Q: The target is precorrin-8X methylmutase from Eubacteriales, with this sequence: MRQHTLPADIERTSMQIISEELSQQKIELAPENAAVVRRVIHTTADFEYAHTLRFTQNAVQYGVDSLKRGNTIVTDTNMALAGISKPSLAALDATAQCFMADPQVAATAKRQGTTRAVASMQYAAQVCPNAIFAVGNAPTALLALCDLLEQNVLRPALVIAVPVGFVNVVESKEKVFSACLARNIPCIAAMGRKGGSTVAAAICNALLYTATGRLDPAARGWQG

The starting binder is this nanobody: DVQLVESGGGLVQAGGSLRLSCAASGFTFSKYAMYWGRQAPGKGREWVSGIQTGSNMAAYASSVKGRFTISRDNAKNTLYLQMNNLKPEDTALYYCAKTHEKYDNDLYWGQGTQVTVSS

The two are predicted to dock like this:
Amino acid sequence: MRQHTLPADIERTSMQIISEELSQQKIELAPENAAVVRRVIHTTADFEYAHTLRFTQNAVQYGVDSLKRGNTIVTDTNMALAGISKPSLAALDATAQCFMADPQVAATAKRQGTTRAVASMQYAAQVCPNAIFAVGNAPTALLALCDLLEQNVLRPALVIAVPVGFVNVVESKEKVFSACLARNIPCIAAMGRKGGSTVAAAICNALLYTATGRLDPAARGWQG
Amino acid sequence: DVQLVESGGGLVQAGGSLRLSCAASGFTFSKYAMYWGRQAPGKGREWVSGIQTGSNMAAYASSVKGRFTISRDNAKNTLYLQMNNLKPEDTALYYCAKTHEKYDNDLYWGQGTQVTVSS
């Protein structure tokens, strides 16, 4: 059996398998969300995301347009940050940041008796209140975002709410999605217990690849 | 309880026009994005057009852009597809769709209405 050795060949084969399995399950994706849903399935090998990912109206397009204008992506983990395409960011004059290692964030968390995840969201609200927020690990980061939204000190271009786990995860996603809906803020959430930093990065990359308009030749030129 | 009932199909000569309707019931129509898809003989179903909850935000497949116009009337719970300059390759069973749940991705399809374009 010949192995696929190029990333584009592996991804092309994976997308063909995903399309076949979606067809066998009689799942037909809403076209405006399909690029995001497929990339999450590609990354996770988990077809449940076709059903558990939820999107406010035009969430994908709002994220894409924001990135085309050179916005910032704020992640709650360095793992999600590391997974985001640096060439795609550079092509758009966009940036990505994670404030978890910032000494000021650590000092604030200690002083206030809270986590670095909470303090990093509070700091991000001060320095980039219109960023795209991608949360792949900490439900407390989502709850902090909810509080900041209610205080009107933050108006994100998009919230990506995909933490994974058993404790407060389901509840935090539902709460932030509802808060975003009430305030007309775009939101993408992975409902239930599934998610993770790799899912957050996959969603960001789907938006970035869409925003660059297939500037990267073969790997993003899925003819179709 | 949810019903999507397409109508307005028929036989038409190439270059002609048809207007499809989709009567929706059993859900809050104005809260859902709506879609048209089609299935030609021996092929899989393909997306044709979609319209967001507001009537001004529409998208089209490249094969129909400029010829087809999607619209909705939220007061009548009805989705429309105006098809102009029809071609034989537009021959298909045409379906309307919505997501199963609000903010979901999995599409729920109607029964379809046949459009046949003769050369």

Every structure and effect on binding discussed here is computed rather than measured. What does D104S do in the binder's CDR3?

A: It is expected to enhance affinity. The aspartate only grazes target N33, A50, H51 and R54, whereas serine settles against R54. Binder Q52 also gains contact with target Q57, and binder D106 a hydrogen bond to target H51. A smaller, neutral residue may let the loop sit closer. D104S is carried forward.

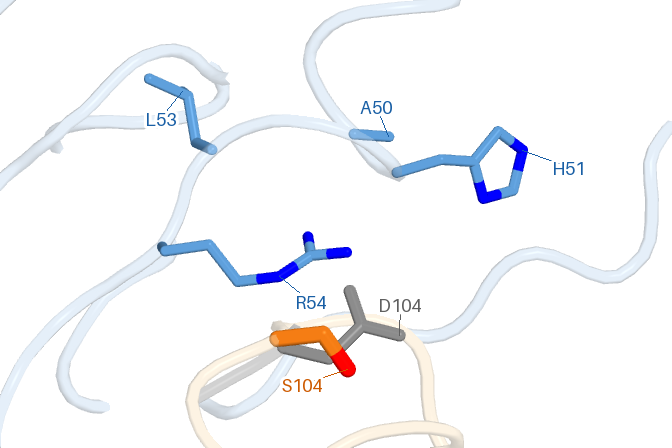
D104S is shown near target A50, H51, L53 and R54, with the old side chain gray, the new one orange and target residues blue. Dashes in these pictures mark polar contacts in a single prediction; the discussion ignores those that don't recur across predictions.

Q: What about E101Y, in the same loop?

A: Predicted affinity decreases sharply. The glutamate forms a salt bridge with target R54, and with tyrosine the binder cannot be placed reliably. Losing that charge pairing is a likely cause, so E101 stays.

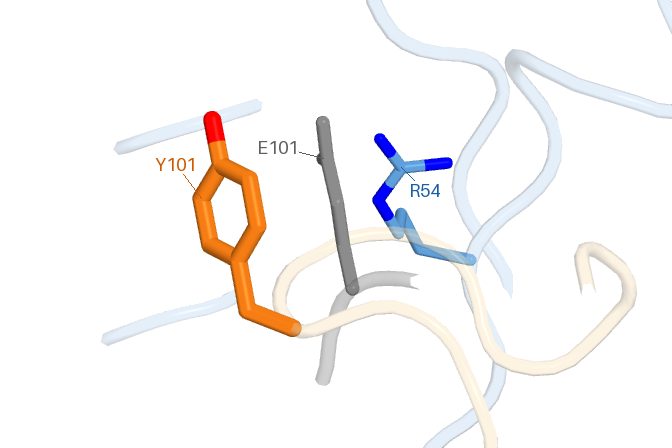
E101Y is overlaid on the earlier design's pose, beside target R54.

Q: How does Y103V fare?

A: This mutant is far less likely to bind, by the model. The CDR3 tyrosine lies against target R54, F55, F177 and L181, and its backbone hydrogen-bonds to that of F55. With valine, no dependable binding arrangement emerges. It is probably too short to cover this largely hydrophobic patch.

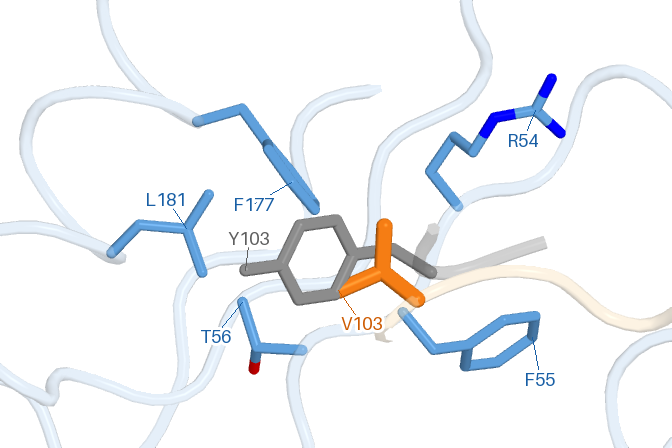
Y103V is shown with target R54, F55, F177 and L181.

Q: And N105W, further along CDR3?

A: It comes out far behind the best design so far in the prediction. The asparagine touches target F55 and hydrogen-bonds to the backbone of L53, while its own backbone pairs with that of target A30. The mutant's placement is uncertain, perhaps because the bulky indole cannot fit where the small amide does.

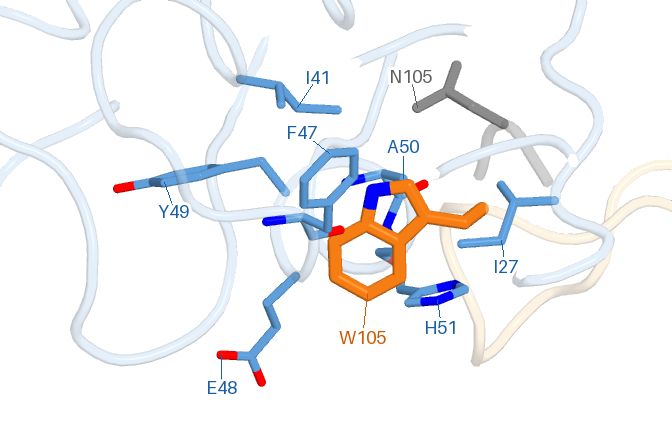
N105W is overlaid on the earlier design's pose, near target I27, I41 and F47 through H51.

Q: What happens with K31S in CDR1?

A: Predicted affinity increases. Neither lysine nor serine keeps a consistent contact with the target, so the contacts do not explain the gain. The best design so far now carries K31S/D104S.

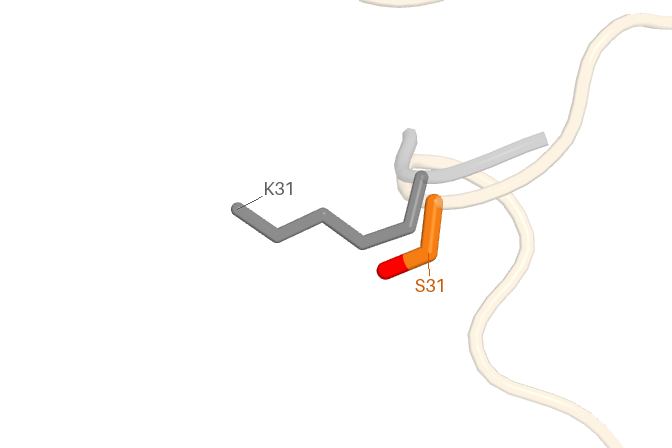
K31S is shown with no target residue close enough to draw.

Q: What does Y103Q do to that design?

A: It is expected to reduce affinity. Glutamine keeps the backbone hydrogen bond to target F55 and still meets R54, F55 and F177, but it misses L181. Binder S104 also loses its contact with target R54. A flexible polar chain seems only a partial substitute for the aromatic ring, and Y103 stays.

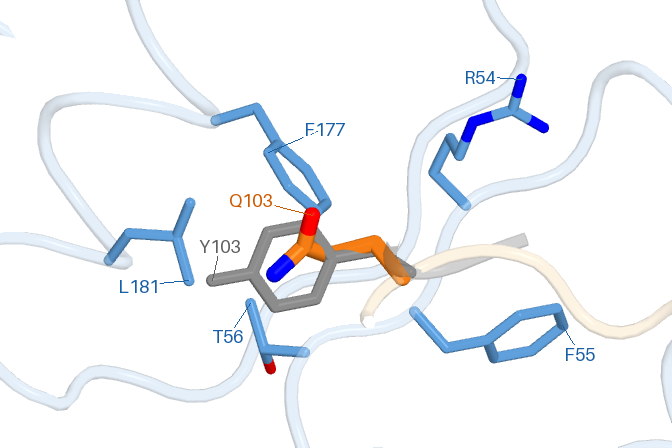
Y103Q appears beside target R54, F55, F177 and L181.

Q: How about T53E in CDR2?

A: Predicted affinity is essentially unchanged. Threonine hydrogen-bonds to target Q57 through both backbone and side chain, while glutamate simply rests against it. Those bonds may add little, or the new contact may offset their loss. T53 is retained.

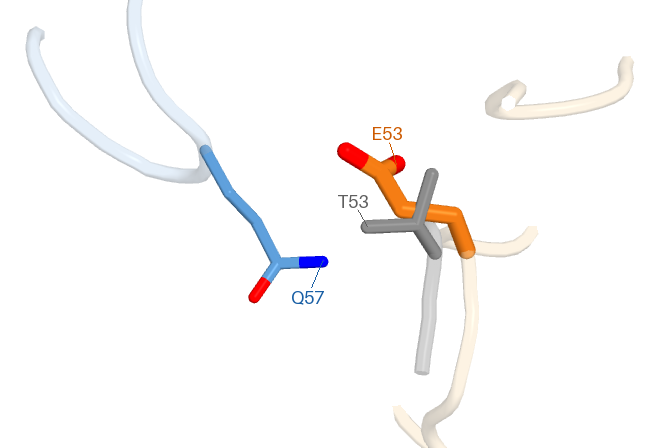
T53E is shown next to target Q57.

Q: Back in CDR3, what is the effect of D106L?

A: The modelled interface deteriorates severely. Aspartate touches target H51 and hydrogen-bonds to it, and the leucine mutant has no trustworthy position on the target. Leucine's reach or shape may suit this spot poorly, though that is only an inference.

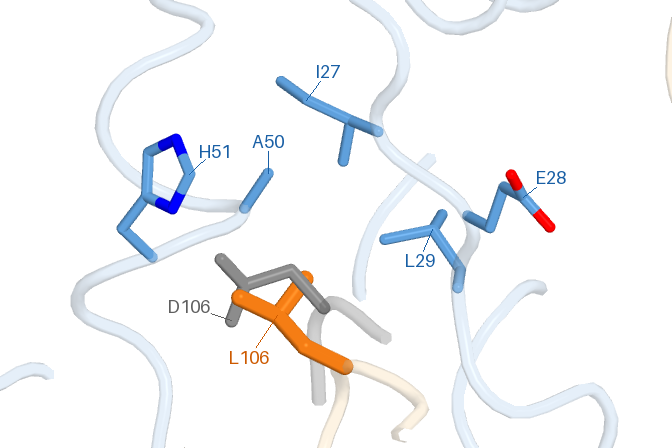
D106L is shown among target I27, E28, L29, A50 and H51.

Q: And N105L?

A: A large drop in affinity is predicted. In the best design so far, the asparagine sits against target N33 and F55 and makes hydrogen bonds with the backbones of A30 and A50. With leucine, the binder's placement becomes unreliable. Leucine is similar in size but its side chain cannot hydrogen-bond, which suggests that polarity matters here.

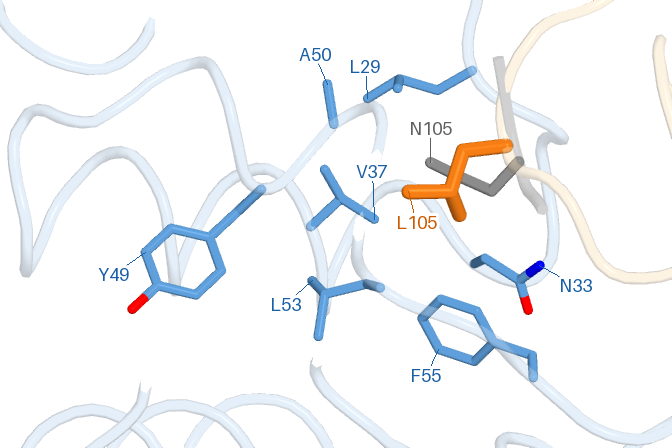
N105L is shown with target N33, V37, A50, L53 and F55.

Q: What does N56H do in CDR2?

A: It comes out about level in the prediction and is not kept. Neither residue holds a lasting contact with the target. Binder N105 loses its contact with target N33, apparently at little cost.

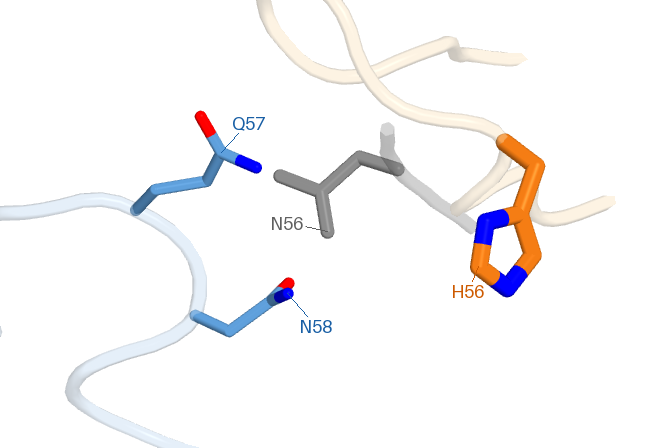
N56H appears with target Q57 and N58.

Q: How does D106V compare?

A: The modelled interface improves. Valine gives up the hydrogen bond to target H51 but still touches that residue, and adds I27 and A50. Binder N105 now hydrogen-bonds to target N33 instead of just leaning on it, and loses its bond to the A50 backbone. Given the leucine result, this spot seems to favor a nonpolar side chain only if it is compact. The best design so far becomes K31S/D104S/D106V.

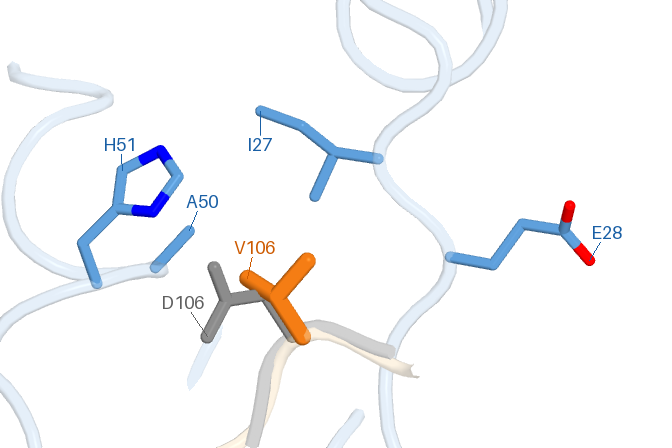
D106V is shown with target I27, E28, A50 and H51.

Q: What does T53A do on that background?

A: It is expected to reduce affinity greatly. Threonine lies against target Q57 in this design, whereas alanine hardly reaches it, and the binder shifts on the target. Since glutamate is tolerated on the earlier background, the position may mainly need enough side chain to meet Q57.

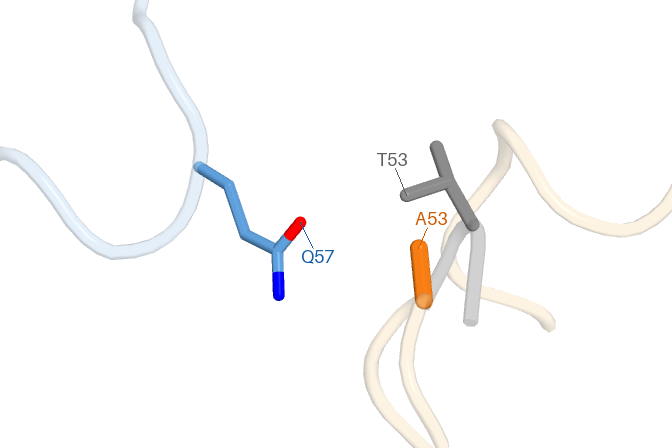
T53A appears beside target Q57.

Q: What about L107Y in CDR3?

A: By the model, binding becomes much less likely. Leucine nestles along target E28, L29 and A30, with a hydrogen bond between its backbone and that of E28. The tyrosine mutant finds no convincing placement, possibly because its larger ring pushes the paired backbones apart.

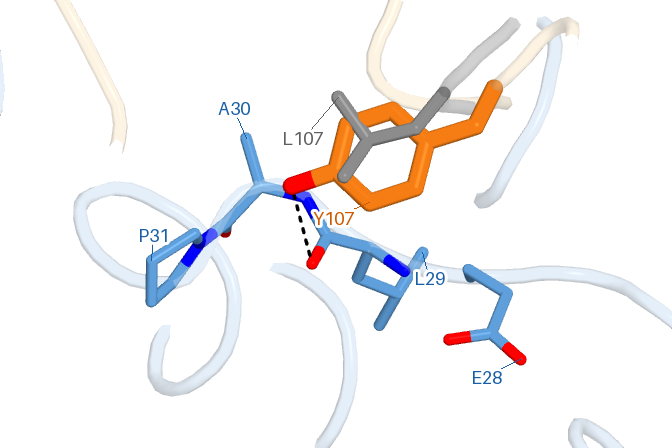
L107Y is shown along target E28, L29, A30 and P31.

Q: How does N105Y fare?

A: It falls far behind in the prediction. In the best design so far, the asparagine hydrogen-bonds to target N33 and the L53 backbone, and touches V37 and F55. Tyrosine keeps the backbone bond to target A30 but loses the other two bonds and the V37 contact, lying instead against A30, E32, N33 and F55. Binder Q52 also stops resting on target N58. The ring seems too big for the asparagine's niche.

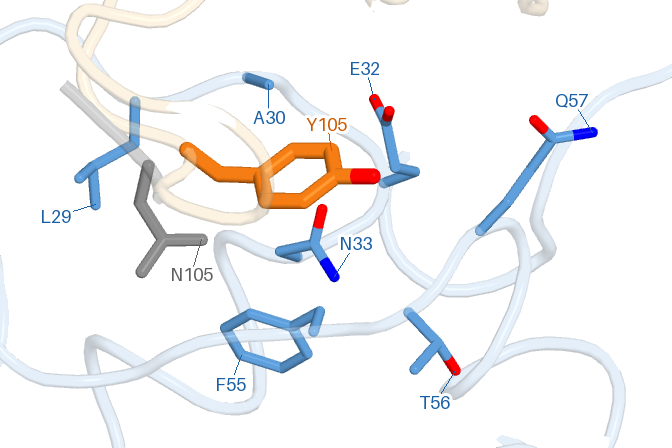
N105Y is shown with target A30, E32, N33 and F55.

Q: And N105L, now that the binder has V106?

A: Predicted affinity again decreases steeply, with no reliable arrangement of the complex. Leucine cannot reproduce the asparagine's hydrogen bonds to target N33 and the L53 backbone. The same result on both backgrounds points to a need for the polar amide.

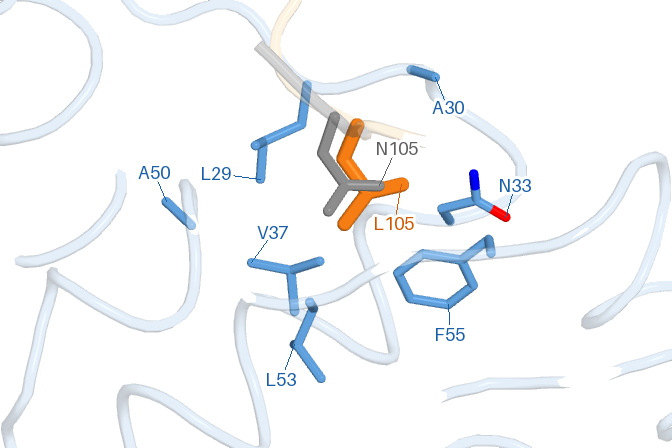
N105L appears among target A30, N33, V37, L53 and F55.

Q: What does N105W do alongside V106?

A: The modelled interface deteriorates greatly. Tryptophan keeps the backbone bond to target A30, lies against A30, E32, N33 and F55, and adds a hydrogen bond to the F55 backbone. However, the bonds to N33 and L53 and the V37 contact disappear. Binder Q52 also leaves target N58 and hydrogen-bonds to target E32. As with tyrosine, the new contacts apparently cannot replace the asparagine's close polar fit.

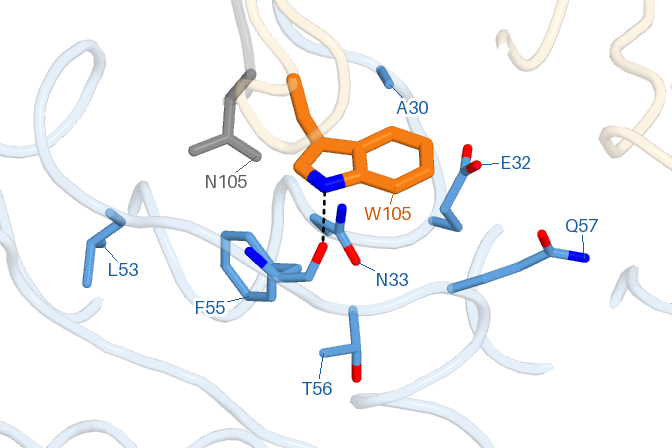
N105W is shown with target A30, E32, N33, L53 and F55.

Q: Which design is best overall?

A: K31S/D104S/D106V comes out far ahead of the start in the prediction, and its interface is modelled with confidence. Its sequence is: DVQLVESGGGLVQAGGSLRLSCAASGFTFSSYAMYWGRQAPGKGREWVSGIQTGSNMAAYASSVKGRFTISRDNAKNTLYLQMNNLKPEDTALYYCAKTHEKYSNVLYWGQGTQVTVSS

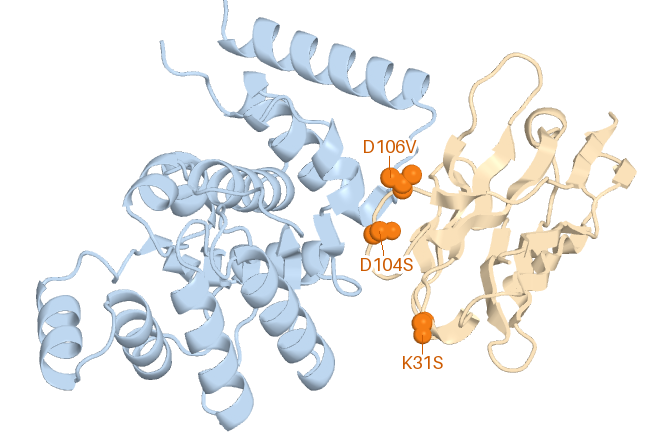
The whole final complex is shown with the target pale blue, the binder pale orange and the side chains that differ from the start as orange spheres.

Q: What does this target want from a binder?

A: The predictions favor a CDR3 that pairs with the target's backbone, through binder Y103, N105 and L107 opposite target F55, A30 and E28 respectively. They prefer an aromatic ring at 103 to span the patch around target F177 and L181, asparagine at 105 for its size and hydrogen bonds, and leucine at 107. They also favor an acidic residue at binder 101 facing target R54, a small serine at 104, and a compact hydrophobic valine at 106. Outside CDR3, binder position 53 seems to need enough length to reach target Q57, and serine is preferred to lysine at 31 for no visible reason.

Binder Y35 and W47 cover the area around target P31, binder R45 and W109 engage target E28, and binder Q52 meets target N58, though no mutant tests their importance.

The predictions argue against tyrosine at binder 101 or 107, valine or glutamine at 103, leucine or bulky aromatics at 105, leucine at 106 and alanine at 53. Added hydrophobic surface appears to help only where its shape fits and the key polar contacts survive.